Designing a nanobody against an antibiotic biosynthesis monooxygenase

The surface this nanobody covers is one face of a helix, a short loop and the strand that follows, on an antibiotic biosynthesis monooxygenase from Actinomycetota. The helix offers methionine, alanine and glutamine side chains, while the strand offers backbone groups for hydrogen bonding. All structures and outcomes here are model predictions, untested by experiment.

Target sequence: MAVICTVRIPHDLEKVQQVEADNAEVMQAIMAAAQKYMTGHRRTARDGEVMDLDEFASREDYDAFIAEAAPSIRRYGELLGAPAQDTVYTVVEGG

Starting nanobody: DVQLQASGGGSVQAGGSLRLSCVASQNISSFLNMGWYRQVPGSQRERVALIWSGGTLYAGSVEGRFTISRDNAKNSIYLQMNNLKPEDSAVYYCRALGGRAYWGQGTQVTVSS

A model of the two together, with the target as the first chain:
């Protein structure tokens, strides 16, 4: 069954975008894994917080994404001064 | 709904060049990334190039010969293919990752010796 990972990043959108623009090597590794496993992505924002909704065809694909990208995801959290909060949900309605 | 229209394929002799285009029906800055893939019959689809707001990635077999680019104003990405080789012959697909993965129709590239 498909899963959605909610990724909560406690920073303004502009800060997140700047960190990503400044750290191309970290983002290349994450993008390479995302291209293999991610079936959907939406980025949302409010004051002081960015939340990504990343969809995968299965929990197995999410786990594979994490396994491939973990060092870079850890480095990304370090660059932002705190790890993002990830929560995985199973899609039960809406396709 | 998102539509991707790929074009620019054709036949060329080895050493030649082609430029592929992919036009999206919506603002491409809203996608996480876009890219080009290729497939020959009987093989798995292979990533050729990927582009996002912070960079690009290339398959090793095309690095130095192919260049992916993006024009947000035209909602388009491009693949400039130089020094083409017979092994580059394939159907090329453009892809965008947004609320879901979107694929264009393929465009055939044929490189003869």
């Amino acid at each position: 069954m498909a899963v959605i990972c909610t990724v909560r990043i406690p920073h303004d959108l502009e800060k997140v975008q700047q960190v990503e623009a400044d750290n191309a090597e970290v983002m290349q590794a994450i993008m390479a894994a995302a291209q293999k496993y991610m079936t959907g992505h939406r980025r949302t924002a409010r004051d002081g917080e960015v939340m990504d909704l990343d969809e995968f065809a299965s929990r197995e694909d999410y786990d594979a994404f994490i396994a491939e990208a973990a060092p870079s995801i850890r480095r990304y959290g370090e660059l932002l001064g705190a790890p993002a909060q990830d929560t995985v949900y199973t899609v039960v309605e809406g396709g | 709904d998102v539509q991707l229209q790929a074009s620019g394929g054709g036949s060329v002799q080895a050493g030649g060049s082609l430029r592929l285009s992919c036009v999206a029906s919506q603002n491409i800055s809203s996608f996480l990334n876009m890219g080009w893939y290729r497939q020959v019959p009987g093989s798995q689809r292979e990533r050729v190039a990927l582009i996002w707001s912070g960079g690009t990635l290339y398959a090793g077999s095309v690095e130095g010969r192919f260049t992916i680019s993006r024009d947000n104003a035209k909602n388009s990405i491009y693949l400039q293919m130089n020094n083409l080789k017979p092994e580059d012959s394939a159907v090329y697909y453009c892809r965008a990752l947004g609320g879901r993965a979107y694929w264009g129709q393929g465009t055939q590239v044929t490189v003869s010796s």

Numbering runs sequentially along each chain, not by an antibody scheme. Every replacement is in the binder, and each round is compared with the baseline, the best design so far.

Q: What does W52H do in CDR2?

A: The variant is predicted to bind far worse. W52 rests against target Q28 and M31, whereas with histidine the model cannot place the binder reliably. The smaller, more polar ring probably covers too little of the helix.

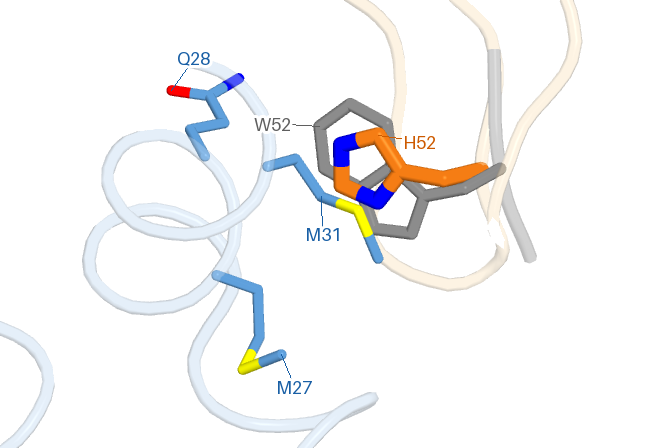
W52H on the earlier pose near target M27, Q28 and M31, with the old side chain gray, the new one orange and target residues blue. Only one of the repeated predictions is pictured each time, with dashes for its possible hydrogen bonds; the description keeps to bonds found in a majority of the models.

Q: How does L50P/G98L fare?

A: A much weaker binder is expected. L50 lies against target M31 and Q35, and G98 makes a backbone hydrogen bond with target H41. The variant has no dependable pose. Proline may distort the CDR2 strand, or leucine may crowd the backbone pairing, and this round cannot separate the two.

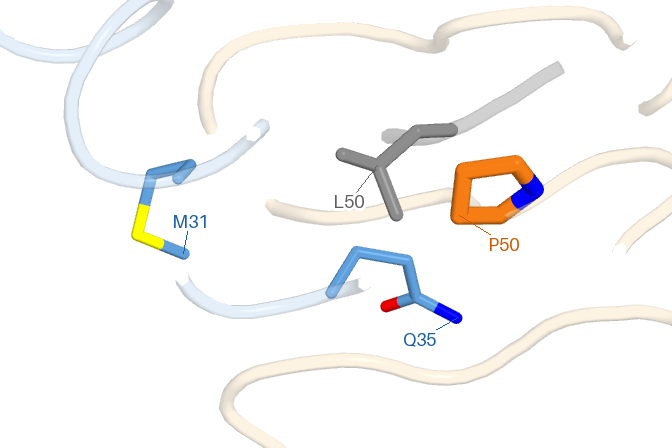
L50P with target M31 and Q35.

Q: What follows from L57N?

A: Predicted binding is far worse. L57 covers target Q28 and A32, and no convincing complex emerges with asparagine. The two side chains are similar in size, which suggests that nonpolar character matters here.

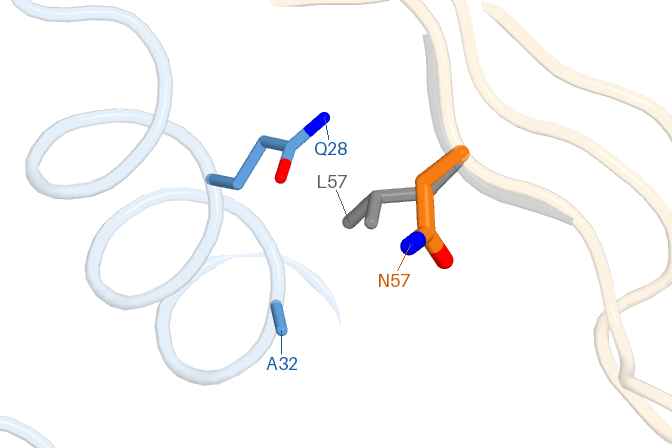
L57N on the earlier pose, beside target Q28 and A32.

Q: What is the effect of W52N/G99N?

A: This pair is predicted to bind much worse. The binder shifts to a different pose, with N52 against target Q35 instead of Q28 and M31. G99 grazes target T39 through R42 and E55, but N99 finds no consistent partner. Either replacement could drive the shift.

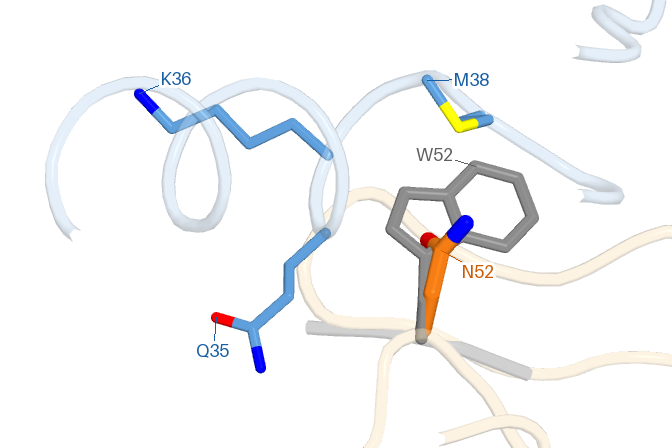
W52N with target Q35, K36 and M38, the old binder laid onto the new pose.

Q: And G98A/G99H, in CDR3?

A: The design is expected to be a far weaker binder. Both glycines lie along the target strand, G98 bonded to the H41 backbone, and without them the pose is uncertain. The loop may need glycine's flexibility or small size at one or both positions.

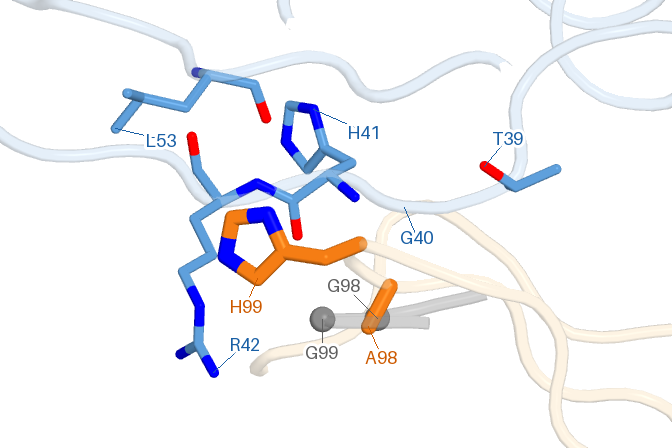
G98A/G99H on the earlier pose, near target T39, G40, H41 and R42.

Q: How does W52I compare with the baseline?

A: It is predicted to bind far worse. No reliable arrangement replaces the tryptophan's contact with target Q28 and M31. Isoleucine is hydrophobic, so that property alone seems insufficient, and the broad, flat indole probably matters.

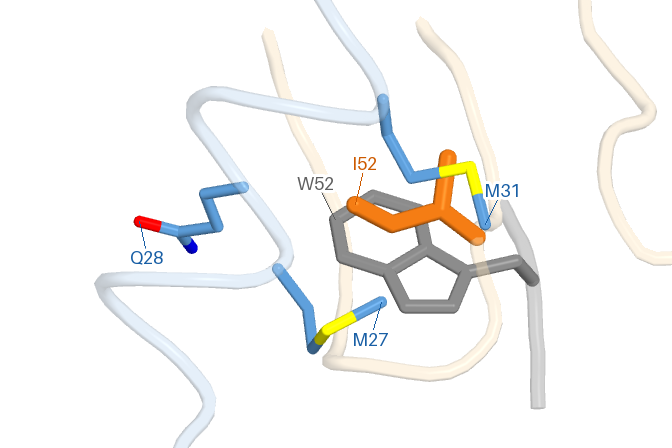
W52I on the earlier pose, with target M27, Q28 and M31.

Q: What happens with L32A in CDR1?

A: Expect a much weaker binder. L32 touches both target M31 on the helix and H41 on the strand, and the alanine variant cannot be positioned with confidence. A methyl group is likely too short to fill the space between them.

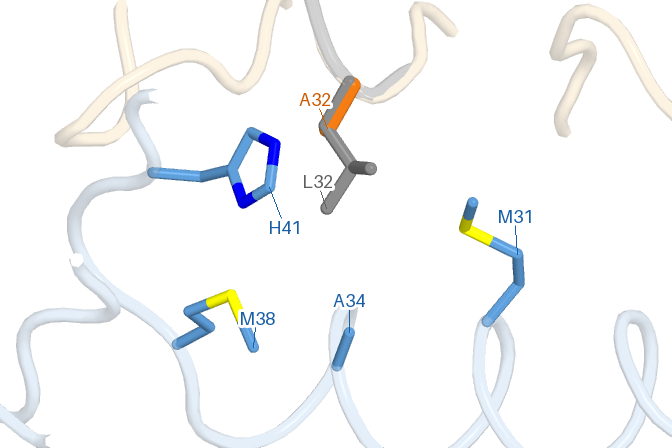
L32A on the earlier pose, among target M31, A34, M38 and H41.

Q: What does R95S do at the base of CDR3?

A: The variant is predicted to bind better and becomes the baseline. R95 only brushes target Q35 and M38, whereas S95 hydrogen bonds to Q35. Binder R47 gains contact with target A32, and binder L97 trades target T39 for A34. Removing a long, charged side chain may let the surfaces settle together.

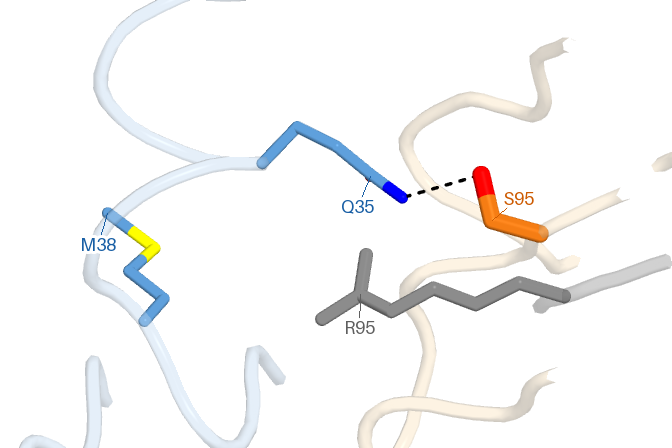
R95S beside target Q35 and M38.

Q: What comes of L32V/G98R?

A: The prediction is for far worse binding. L32's contact with target M31 and H41 and G98's backbone bond to H41 give way to an unresolved pose. Valine may be too short or arginine too bulky.

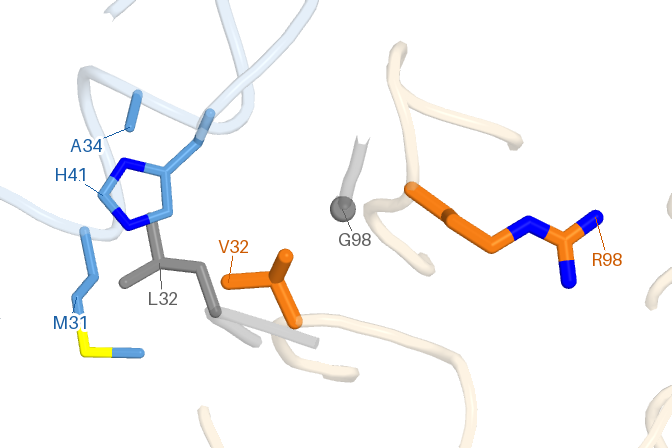
L32V/G98R with target M31, A34 and H41.

Q: What about L32Q?

A: A far weaker binder is expected. Q32 keeps leucine's contacts with target M31 and H41 and adds a hydrogen bond to H41, which binder L97 now touches too. These contacts do not explain the loss. One possibility is that burying an amide costs more than the bond returns.

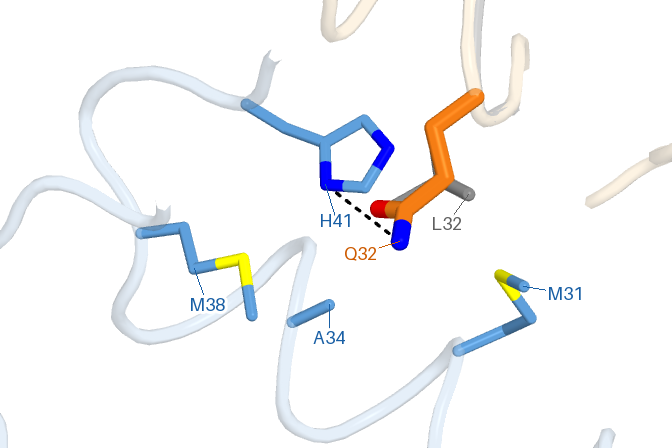
L32Q among target M31, A34, M38 and H41.

Q: How does N33F fare?

A: It is expected to be a stronger binder, and is carried forward with R95S. N33 contacts target M31, while F33 lies over A34 and Q35, plausibly burying more of the helix. Binder R47 moves from target A32 to Q35, and binder L97 regains target T39. The gain comes despite lost hydrogen bonds from binder S95 to target Q35 and from the binder T56 backbone to target Q28.

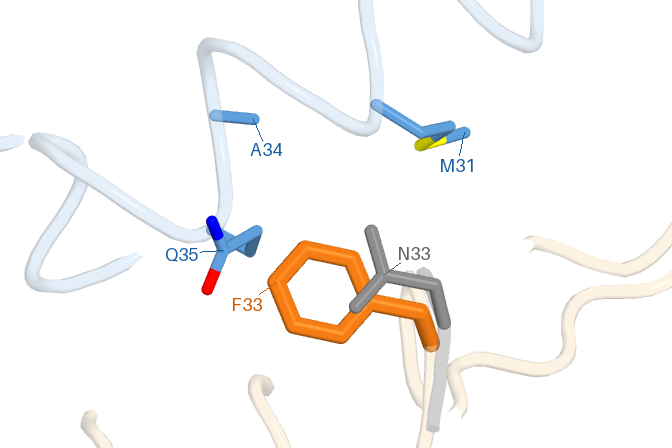
N33F with target M31, A34 and Q35.

Q: What is the result of W52S/T56S?

A: The pair is predicted to bind much worse. W52 spans target M27, Q28 and M31, but S52 scarcely reaches M31. S56 makes a backbone hydrogen bond to target Q28, which T56 only skims. Binder L32, R47 and L57 lose their contacts with target M31, Q35 and Q28, respectively. Given the earlier rounds, losing the indole is the likelier cause, though it is not isolated here.

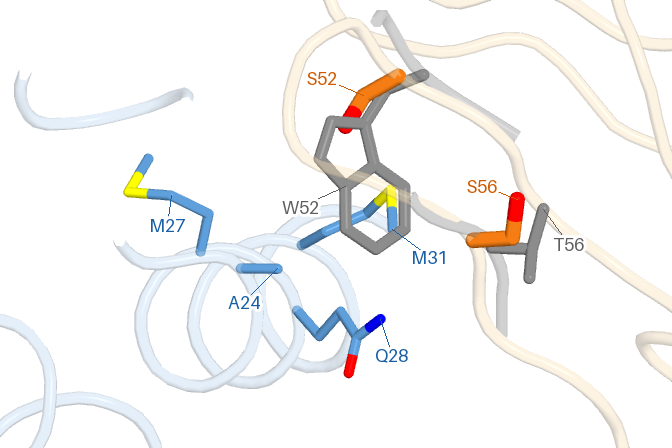
W52S/T56S near target A24, M27, Q28 and M31.

Q: What does L97I do in CDR3?

A: Predicted binding is far worse. L97 sits against target M38 and T39, while I97 meets G40 instead. The residues are isomers, so shape is the likely issue: branching next to the backbone may keep isoleucine from reaching the same spot.

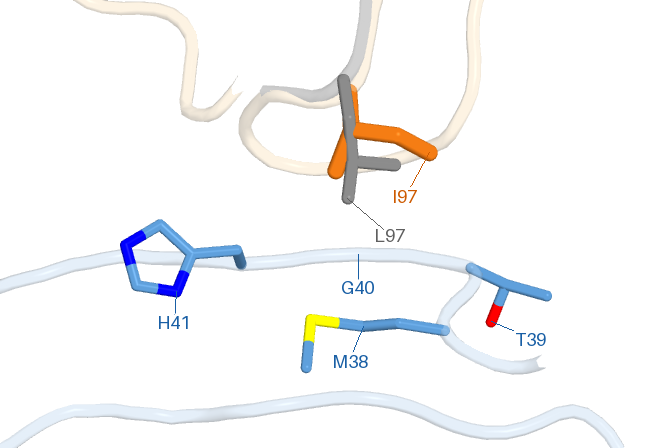
L97I with target M38, T39, G40 and H41.

Q: And the same replacement in CDR1, L32I?

A: This is expected to be a weaker binder, by a smaller margin than L97I. Both side chains touch target M31 and H41, so the contacts leave the difference unexplained. Isoleucine may simply fit less snugly.

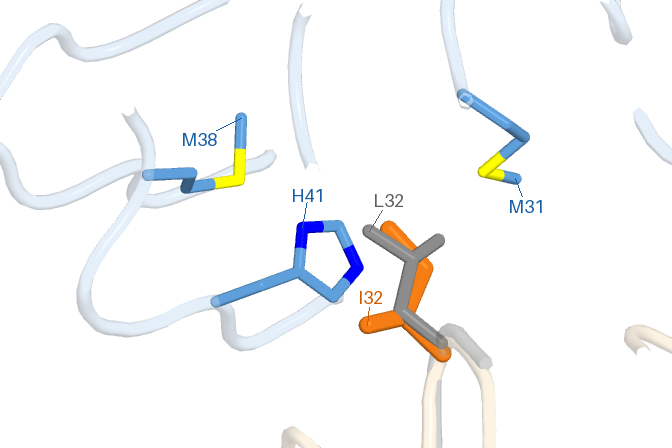
L32I beside target M31, M38 and H41.

Q: How does L32N turn out?

A: It is predicted to bind far worse. Leucine's contact with target M31 and H41 is replaced by no trustworthy pose. Together with alanine, glutamine and isoleucine, this suggests a site sensitive to size, polarity and shape.

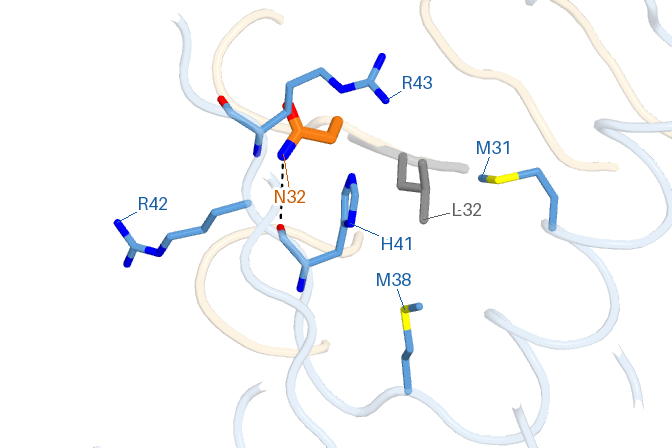
L32N with target M31, M38, H41, R42 and R43.

Q: What is the effect of R100Q/A101Y?

A: The pair is predicted to bind better, and both replacements join the baseline. Q100, like R100, only skirts target T39 and G40. A101's backbone bond with target T39 gives way to a hydrogen bond from Y101 to the backbone of target Q35. Binder T56 regains its bond to target Q28 and binder L97 contacts target G40, while binder Y37 loses its bond to Q35. Tyrosine's reach may help, as may removing a positive charge near target R42, but neither replacement is tried alone.

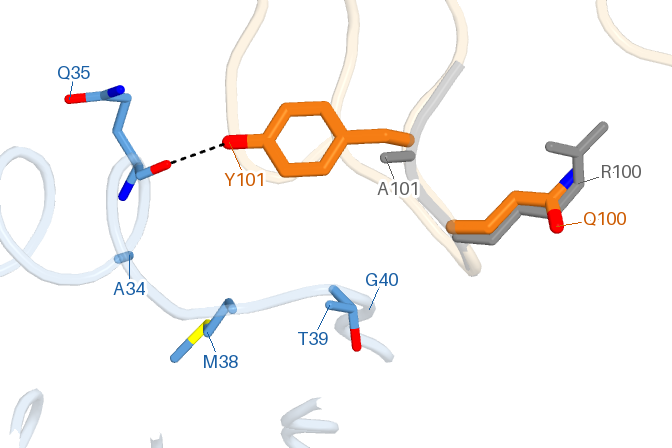
R100Q/A101Y with target A34, Q35, M38, T39 and G40.

Q: What happens with F33N/Q100R?

A: A much weaker binder is expected. F33 covers target M31, A34 and Q35, and Q100 lightly touches T39 and G40. With both starting residues restored, the model finds no secure pose. This fits the earlier benefit of F33 without showing what Q100 contributes.

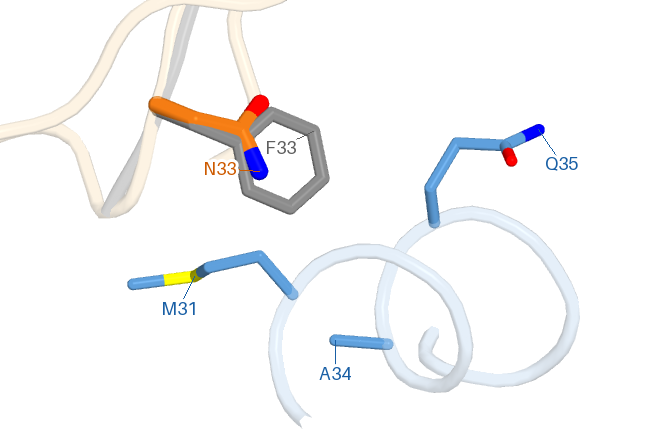
F33N on the earlier pose, near target M31, A34 and Q35.

Q: What does F33V do?

A: The variant is predicted to bind worse. Valine only grazes target M31 and Q35 and misses A34, all of which phenylalanine covers. Binder Y37 and R47 form hydrogen bonds to target Q35, and R47 also bonds to the target A32 backbone. However, R47 no longer lies against Q35, binder T56 loses its bond to target Q28, and binder L57 leaves A32. The new bonds apparently cannot compensate for the ring.

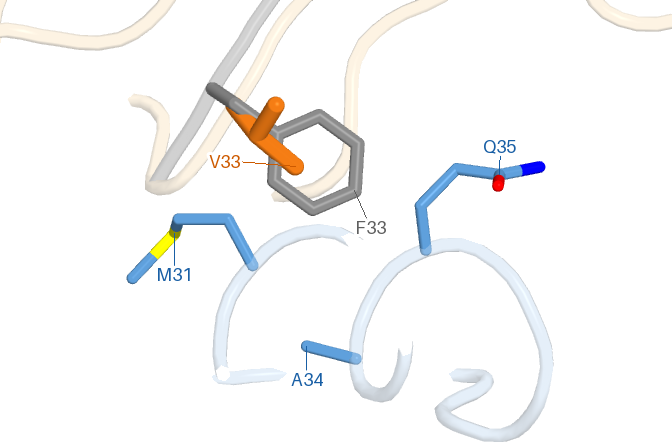
F33V with target M31, A34 and Q35.

Q: How does L32T/W52F fare?

A: It is expected to be a far weaker binder. T32 keeps the contacts with target M31 and H41 and adds a hydrogen bond to H41. F52 retains target Q28 and M31 but loses M27, and binder Y37 loses contact with target Q35. Polarity at binder position 32, the smaller ring at 52, or both could be responsible.

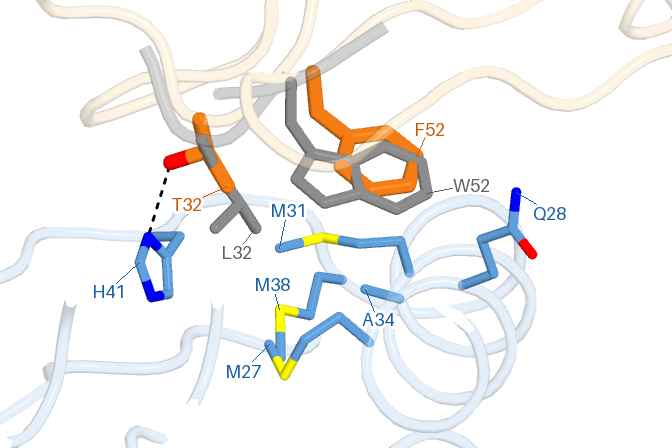
L32T/W52F among target M27, Q28, M31, A34, M38 and H41.

The best design overall carries N33F/R95S/R100Q/A101Y. It is predicted to bind far better than the starting nanobody, and its interface is modelled with confidence.

Final sequence: DVQLQASGGGSVQAGGSLRLSCVASQNISSFLFMGWYRQVPGSQRERVALIWSGGTLYAGSVEGRFTISRDNAKNSIYLQMNNLKPEDSAVYYCSALGGQYYWGQGTQVTVSS

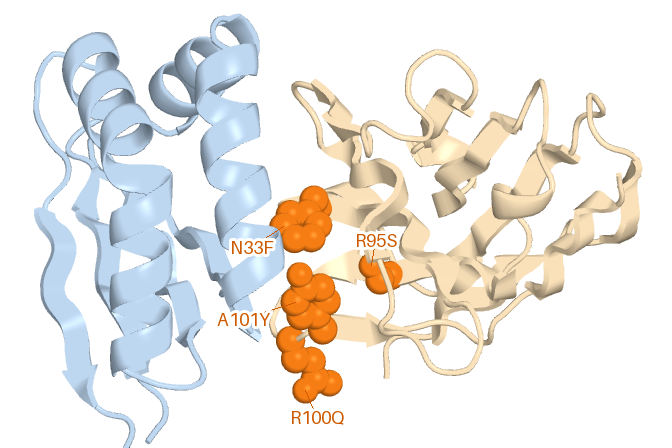
The final complex, with the target pale blue, the binder pale orange and side chains that differ from the start as orange spheres.

The predictions favor broad, well-shaped nonpolar cover of the target helix. In the binder, that means tryptophan at 52 over target M27, Q28 and M31, phenylalanine at 33 over M31, A34 and Q35, leucine at 32 between M31 and H41, and leucine at 57 on A32. Binder Y37, R47 and L50 surround target Q35, and a small serine at 95 is preferred to arginine.

Along the target strand, the predictions favor binder L97 against T39 and G40, with binder G98 bonded to the H41 backbone, although the glycine is only ever replaced alongside another residue. Binder Q100 and Y101 are supported as a pair, with the tyrosine bonding to the backbone of target Q35. The modelled outcomes argue against shrinking the aromatics at binder positions 33 and 52, putting polar side chains at 32 or 57, and exchanging leucine for isoleucine at 32 or 97. Where a replacement gives up nonpolar fit for a hydrogen bond, the predictions favor keeping the fit.